Biochemist: How does an antibody grip a patch where greasy helical side chains sit among lysines, with a strand and loops alongside? The target is the ribonuclease P protein component from a Flavobacteriaceae bacterium.

Its sequence: MLTEKTTFMKPLKKNSKRVFILKKNSSFNKLFSTGKSFHSGDIVLKSFVNDNELNMIRFGFAVVKNPHFNAVKKNRIKRLLKEAVIKKIDFINESFSSGDYIIAFRGSPATDSEYIFKNVFSVLKKVVLSK

The starting antibody Fv: VH: EVQLQESGPSLVKPSQTLSLTCSVTGDSIRRRPSSWIRKFPGNKLEYMGYIFLANYTYYHPSLKSRISITRDTSKNQHYLQLSSVTTEDTATYYCANTPPEYWGEGTLVTVSA VL: DIVLTQSPATLSVTPGDSVSLSCRASQSLYDYLHWYQQKSHESPRLLIKYASESMSGIPSRFSGSGSGTDFTLSINSVETEDFGMYFCQQSESEPLTFGGGTKLEIK

Folding the sequences together gives this model.
């Protein structure tokens, strides 16, 4: 049943009306293991189109386990992944089907932002081209 | 049923701009990106580019300085402009959605002095 | 640029034969490989998307397989209507590229 009265759907970007944060929960972990995969370089996107969630798009961000990561490095990469998606929010809002999406990074913690932005957009385009 | 139809000149002189229109019926061009593909003599296909909503385009690098793909969603049309054409641009031009599932009939464009 | 090499360039068969058309990529595509048929005087038709996903309305005798760099379009029991050109196309990396095609012709 409803367990979190204070939980508010957090927009990915201020004033976004249909693009939200996907909270890490059991659905997140299941989506990561069973979702349709899209690849570009060290970026993987998992998707689950959900007709039951009318006009809502949710994005989650993850870093694949790697001994070269610590918490600081993970948070940097997650922030860059989120920024990459925010830079393309109009593209997503207009072009994506409603559902849940996870962008995961499987590369070096030293990867620069330009590489991440390029490959995140590449994988976003692949989702739309696959529709 | 989704249908796409190319229209425009069949003969263009070198150095001119080739302009083609794709008219779409049976679906909205807002639903999927819009593409242009051409087929050269000898059966070689080239993916020229595509346009997403929100003003994002992709162009083949060899065409990037000469190509423009645009759309008018109120007319349900998308357009190709290719400037500074040469005889090497002679081809059958197709419009399509993405992945190219629905293709236009194709229009042969000859570039000749 | 990803190069797609289709082989053979021409495949001569008798109706009823089963055939396989090859598309080999210069780098991994995962499953971002699509197959098209183009008959004389027609536009291309998408047969298979994402290596093995058959499009609606495509005869069951067509199937796709492979991943990574090696992909196959199989036609079980070729019919006379199947003769024409077959192209593979990749959508893994820009620029998007097509293979050179395989001509399927009557023996």
């Amino acid at each position: 049943m409803l367990t979190e009265k204070t939980t508010f759907m957090k927009p990915l970007k201020k004033n976004s009306k249909r693009v939200f944060i996907l909270k890490k929960n059991s659905s997140f972990n299941k989506l990561f293991s069973t979702g349709k995969s899209f690849h570009s370089g060290d970026i993987v996107l998992k998707s689950f189109v959900n007709d039951n969630e009318l006009n809502m798009i949710r994005f989650g961000f993850a870093v694949v386990k790697n001994p070269h990561f610590n918490a600081v490095k993970k948070n940097r990469i997650k922030r860059l992944l989120k920024e990459a998606v925010i830079k393309k929010i109009d593209f997503i809002n207009e072009s994506f089907s409603s559902g849940d999406y996870i962008i995961a990074f499987r590369g070096s913690p030293a990867t620069d932002s330009e590489y991440i932005f390029k490959n995140v957009f590449s994988v976003l385009k692949k989702v739309v081209l696959s529709k | 049923e989704v249908q796409l139809q190319e229209s425009g000149p069949s003969l263009v002189k070198p150095s001119q701009t080739l302009s083609l229109t794709c008219s779409v019926t049976g679906d909205s061009i807002r639903r999927r990106p819009s593409s242009w593909i051409r087929k050269f003599p000898g059966n070689k296909l080239e993916y020229m580019g595509y346009i997403f909503l929100a003003n994002y385009t992709y162009y083949h690098p060899s065409l990037k300085s000469r190509i423009s793909i645009t759309r008018d969603t109120s007319k349900n049309q998308h357009y190709l402009q290719l400037s500074s054409v040469t005889t090497e641009d002679t081809a059958t031009y197709y419009c399509a959605n993405t992945p190219p599932e629905y293709w236009g009939e194709g229009t042969l464009v000859t570039v000749s002095a | 640029d990803i190069v797609l090499t289709q082989s053979p360039a021409t495949l001569s068969v008798t109706p009823g034969d089963s055939v396989s058309l090859s598309c080999r990529a210069s780098q991994s595509l995962y499953d971002y490989l699509h197959w098209y048929q183009q008959k004389s005087h027609e536009s291309p038709r998408l047969l298979i998307k994402y290596a093995s996903e058959s499009m609606s309305g495509i005869p069951s005798r067509f199937s796709g397989s492979g991943s990574g760099t090696d992909f196959t379009l199989s036609i079980n029991s070729v019919e006379t209507e199947d003769f024409g050109m077959y192209f593979c196309q990749q959508s893994e990396s820009e620029p998007l590229t097509f293979g050179g095609g395989t001509k399927l012709e009557i023996k």

Structural biologist: It has to cover nonpolar surface without stranding charges away from water. The structures and binding effects here are all computed, not measured, and may be mistaken. Numbering runs sequentially along each chain.

Biochemist: For the first trial, explain briefly how heavy L53D/light Y32W changes binding.

Structural biologist: It erodes predicted binding severely, so the start remains the parent, our best design so far. There, heavy Leu53 rests against target Glu94, while light Tyr32 contacts target Phe38 and Lys126 and hydrogen-bonds to the His39 backbone. The mutant cannot be placed reliably. Charge repulsion or an oversized indole could be responsible, but neither mutation is isolated.

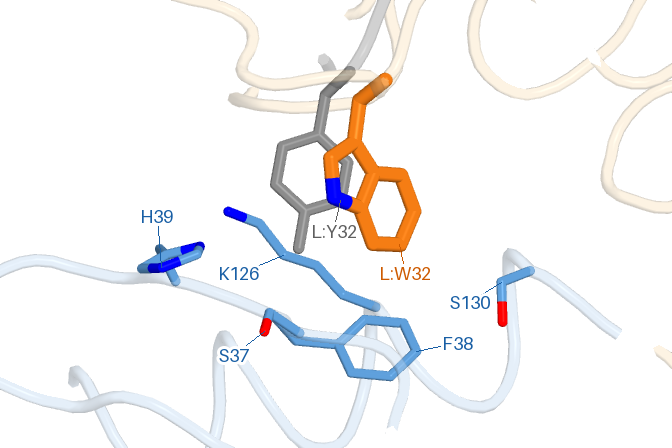
Light Y32W, old side chain gray and new orange, with target Ser37, Phe38, His39, Lys126 and Ser130 in blue. In every panel, a dashed line is a polar contact in that particular model; the text counts only contacts that most of the models share.

Biochemist: If the binder carried heavy F52M, would binding get stronger?

Structural biologist: Yes, it is predicted to, and this becomes the parent. In CDR-H2, methionine meets the same target residues as phenylalanine: Phe91, Lys125, Val128 and Leu129. Heavy Tyr56 also gains packing and a hydrogen bond with target Lys125. A flexible chain may fit this largely nonpolar surface better than a rigid ring, letting its neighbour settle.

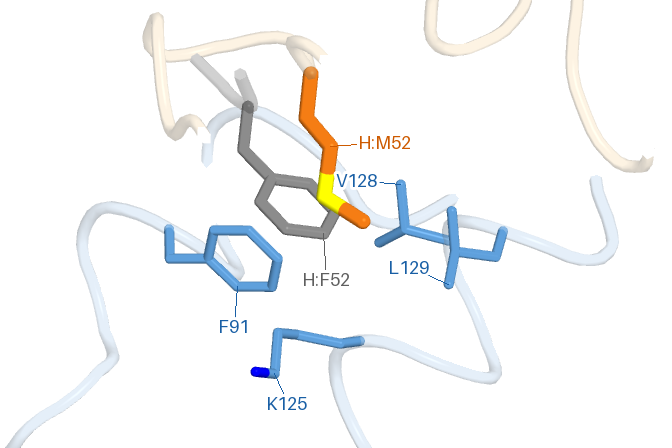
Heavy F52M with target Phe91, Lys125, Val128 and Leu129.

Biochemist: Where does light E92D land relative to the parent?

Structural biologist: Above it in the predictions, so it is carried forward. Either acid at this CDR-L3 position makes a salt bridge and a backbone hydrogen bond with target Lys126. The unchanged contacts don't explain the gain, though shorter aspartate may sacrifice less freedom in holding the lysine.

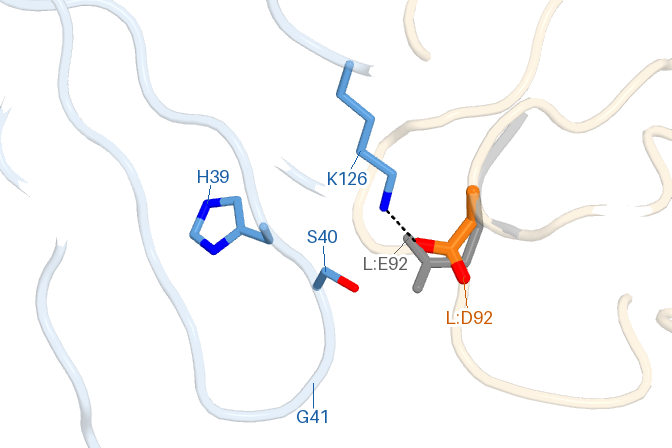
Light E92D with target His39, Ser40, Gly41 and Lys126.

Biochemist: Characterise the effect of light S91E.

Structural biologist: Neutral: modelled binding is essentially unaltered, and the parent stays. Light Ser91, in CDR-L3, only grazes target Lys126, whereas glutamate lies against target Leu129. Any benefit from that packing may be offset by putting a charge beside a hydrophobic residue.

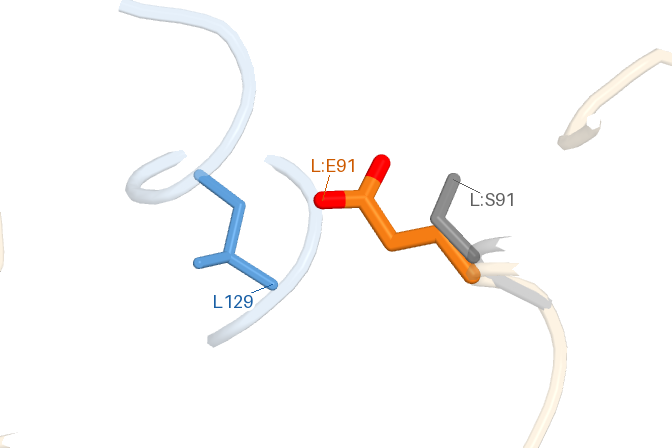
Light S91E with target Leu129.

Biochemist: Does light Y32V make this a weaker binder?

Structural biologist: Not weaker, just about equivalent by prediction, and it isn't kept. The CDR-L1 tyrosine hydrogen-bonds to the target's His39 backbone and leans on its Lys126, while valine makes no lasting contact. Apparently, even a convincing hydrogen bond can add little net benefit, perhaps because water serves as well.

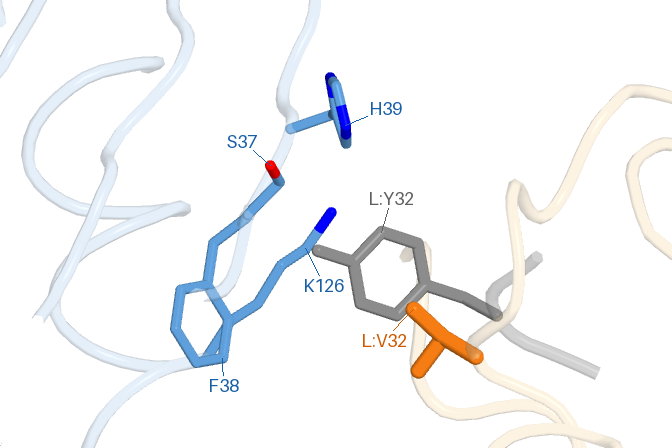
Light Y32V with target Ser37, Phe38, His39 and Lys126.

Biochemist: What happens if we go with heavy T98R?

Structural biologist: Predicted binding gets weaker, so threonine stays in CDR-H3. Both residues contact target Leu129, but with arginine, heavy Tyr50 loses its hold on that leucine. A new backbone hydrogen bond from heavy Ala54 to target Glu94 evidently doesn't compensate. A long, charged side chain probably suits this nonpolar spot poorly.

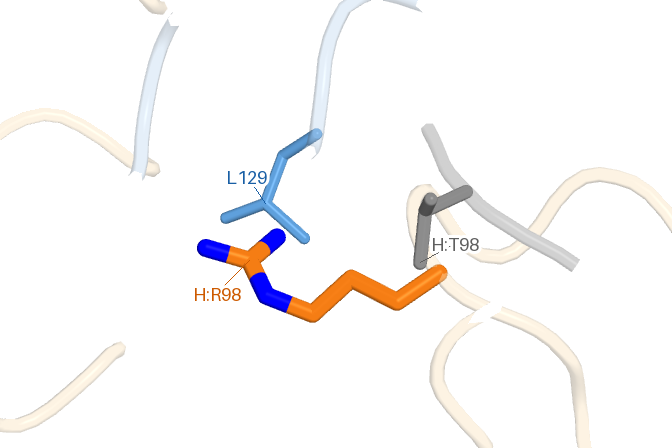
Heavy T98R with target Leu129.

Biochemist: How does light Y30D change binding?

Structural biologist: It erodes computed binding and is dropped. Light Tyr30, in CDR-L1, lies against target His39 and hydrogen-bonds to target Arg106. Aspartate merely brushes the histidine. An acid might seem a natural partner for arginine, but this one probably lacks the reach, as well as the ring's packing surface.

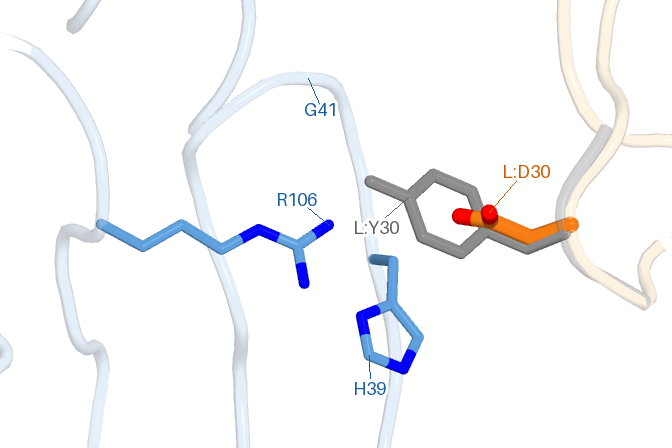
Light Y30D with target His39, Gly41 and Arg106.

Biochemist: Would heavy R31G strengthen binding?

Structural biologist: No, binding is expected to stay about the same, and the parent stands. Arginine and glycine at this CDR-H1 position both just skim target Lys131, so the side chain seems to contribute little.

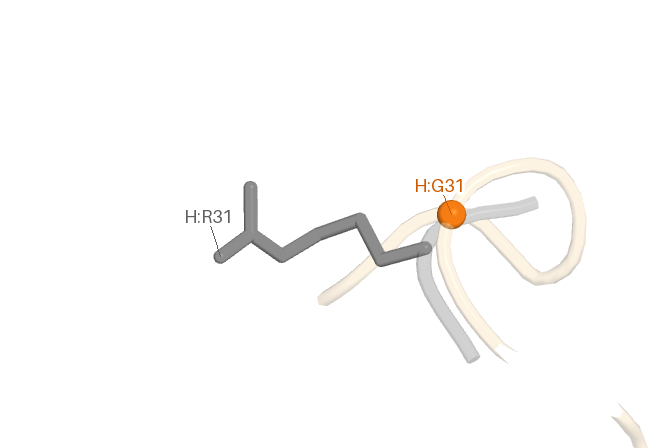
Heavy R31G, with no target residue close enough to draw.

Biochemist: Where does heavy T98R/P100L land against the parent?

Structural biologist: Below it, as modelled, so neither CDR-H3 mutation is kept. Threonine's contact with target Leu129 disappears, and arginine finds no stable partner. Heavy position 100 has no persistent target contact as proline or leucine. The loss agrees with T98R alone, although replacing proline could also alter the loop.

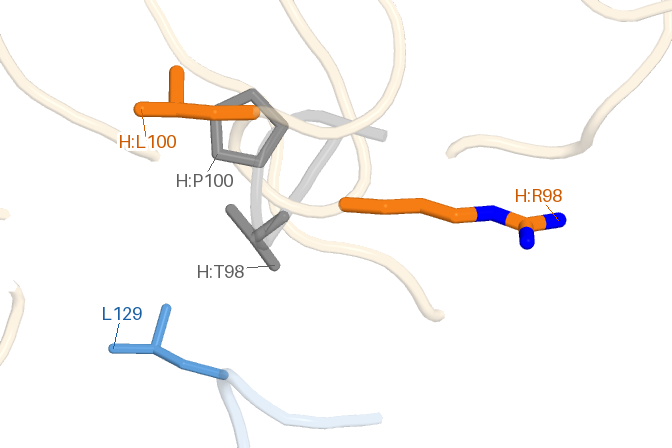
Heavy T98R/P100L with target Leu129.

Biochemist: How would you characterise heavy P33V/light Y32F?

Structural biologist: Strongly unfavourable: predicted binding suffers greatly, and the pair is discarded. In the parent, heavy Pro33 in CDR-H1 sits against target Leu129, and light Tyr32 engages target His39 and Lys126. No dependable arrangement emerges for the mutant. Since light Y32V is tolerated, losing the tyrosine hydroxyl seems an insufficient explanation. That casts suspicion on replacing the rigid proline, without proving it.

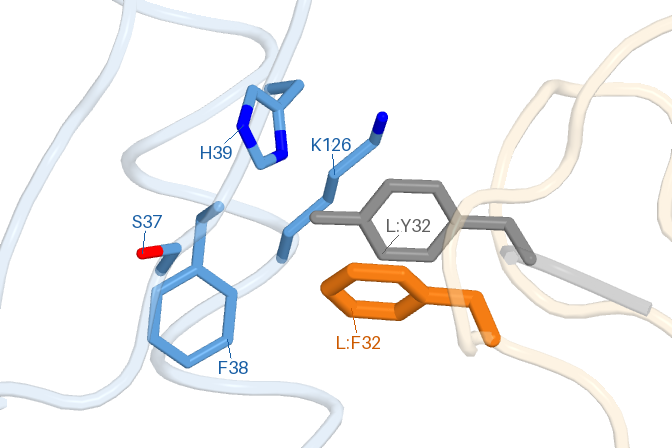
Light Y32F with target Ser37, Phe38, His39 and Lys126.

Biochemist: Might heavy R31I make the binder weaker?

Structural biologist: Not weaker, just comparable in the predictions, so the parent is unchanged. Isoleucine, like arginine, has only glancing contact with target Lys131. A hydrophobic side chain presumably finds little to bury here.

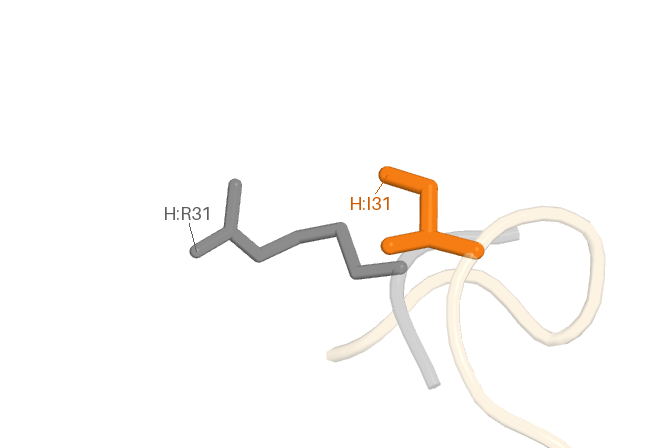
Heavy R31I, with no target residue near enough to show.

Biochemist: What happens to binding with heavy N55R/light L96F?

Structural biologist: It is predicted to improve, and both mutations enter the parent. In CDR-L3, light Leu96 has no sustained target contact, but phenylalanine reaches target Leu129. Heavy position 55, in CDR-H2, makes no consistent contact before or after. Extra nonpolar packing is a plausible explanation, but the mutations come together, so neither can take the credit alone.

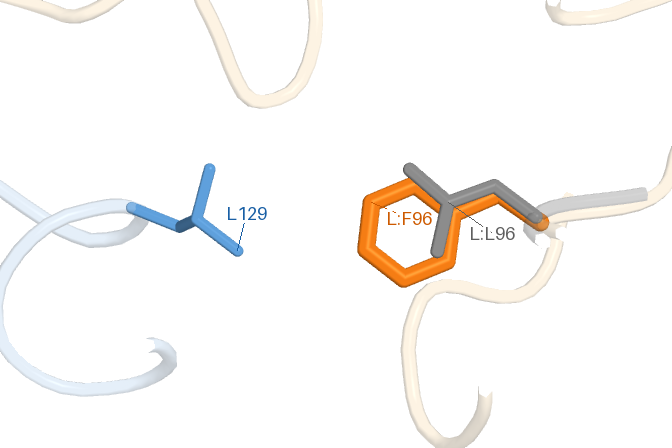
Light L96F with target Leu129.

Biochemist: Explain briefly how heavy R31G/L53G changes binding.

Structural biologist: It leaves computed binding roughly as is, and isn't adopted. Heavy position 31 still skims target Lys131. Heavy Leu53, in CDR-H2, by now only grazes target Glu94, and glycine grazes both that residue and Ser95. Heavy Ala54 gains a backbone hydrogen bond to target Glu94, and light Tyr50 meets target Ser130, without net benefit. Both removed side chains look dispensable.

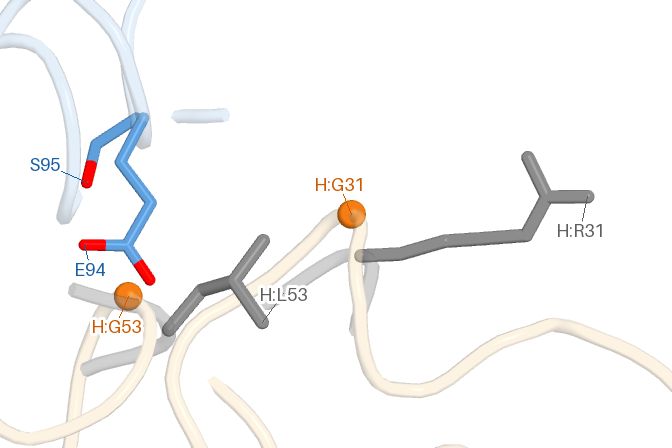
Heavy R31G/L53G with target Glu94 and Ser95.

Biochemist: If the binder carried light D31K, would it bind more strongly?

Structural biologist: No, predicted binding stays about the same, so aspartate remains. Neither residue at this CDR-L1 position holds on to the target. Light Tyr30 trades a hydrogen bond to the target's Gly41 backbone for one to its His39, and light Tyr50 gains contact with target Ser130. The charge reversal seems to matter little.

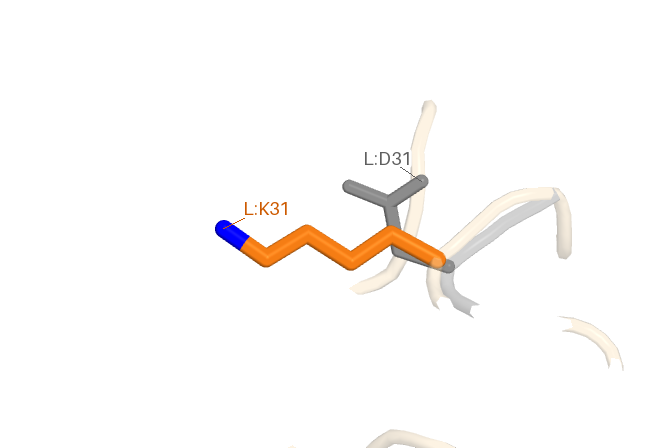
Light D31K, with no target residue within drawing range.

Biochemist: Which design comes out best overall?

Structural biologist: The one carrying heavy F52M/N55R and light E92D/L96F. It is predicted to bind far better than the start, and its interface is modelled with confidence.

Its sequence: VH: EVQLQESGPSLVKPSQTLSLTCSVTGDSIRRRPSSWIRKFPGNKLEYMGYIMLARYTYYHPSLKSRISITRDTSKNQHYLQLSSVTTEDTATYYCANTPPEYWGEGTLVTVSA VL: DIVLTQSPATLSVTPGDSVSLSCRASQSLYDYLHWYQQKSHESPRLLIKYASESMSGIPSRFSGSGSGTDFTLSINSVETEDFGMYFCQQSDSEPFTFGGGTKLEIK

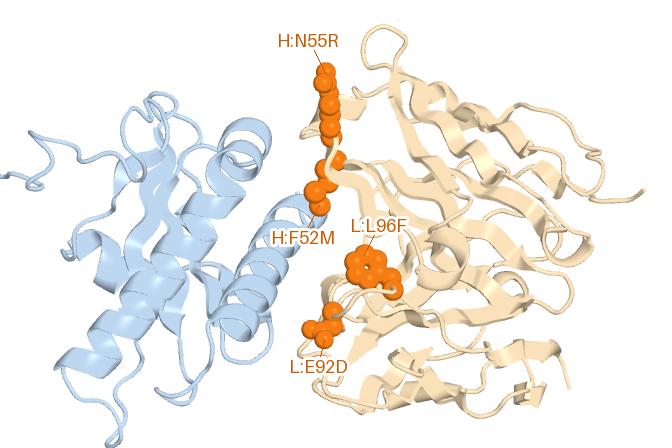
The whole final complex, target pale blue and binder pale orange, with side chains that differ from the start as orange spheres.

Biochemist: So what does this target want from a binder?

Structural biologist: The predictions favour uncharged packing around target Leu129, supplied by heavy Pro33, Tyr50, Met52 and Thr98 and light Phe96, whose apparent benefit is inseparable from heavy Arg55. Flexible methionine is preferred to phenylalanine at heavy 52, where it joins heavy Tyr56 in covering target Phe91 and Lys125.

They also favour acids facing the lysines: light Glu94 for target Lys125, and the shorter aspartate at light 92 for target Lys126. Light 30 suits a tyrosine, whose ring and hydroxyl span target His39, Gly41 and Arg106. Position 31 in either chain is tolerant, and light 32 accepts valine.

They argue against arginine at heavy 98, aspartate at light 30, and the pairs heavy L53D/light Y32W and heavy P33V/light Y32F. The favoured binder surrounds the target's leucine with nonpolar surface and puts its acids where they can reach a partner.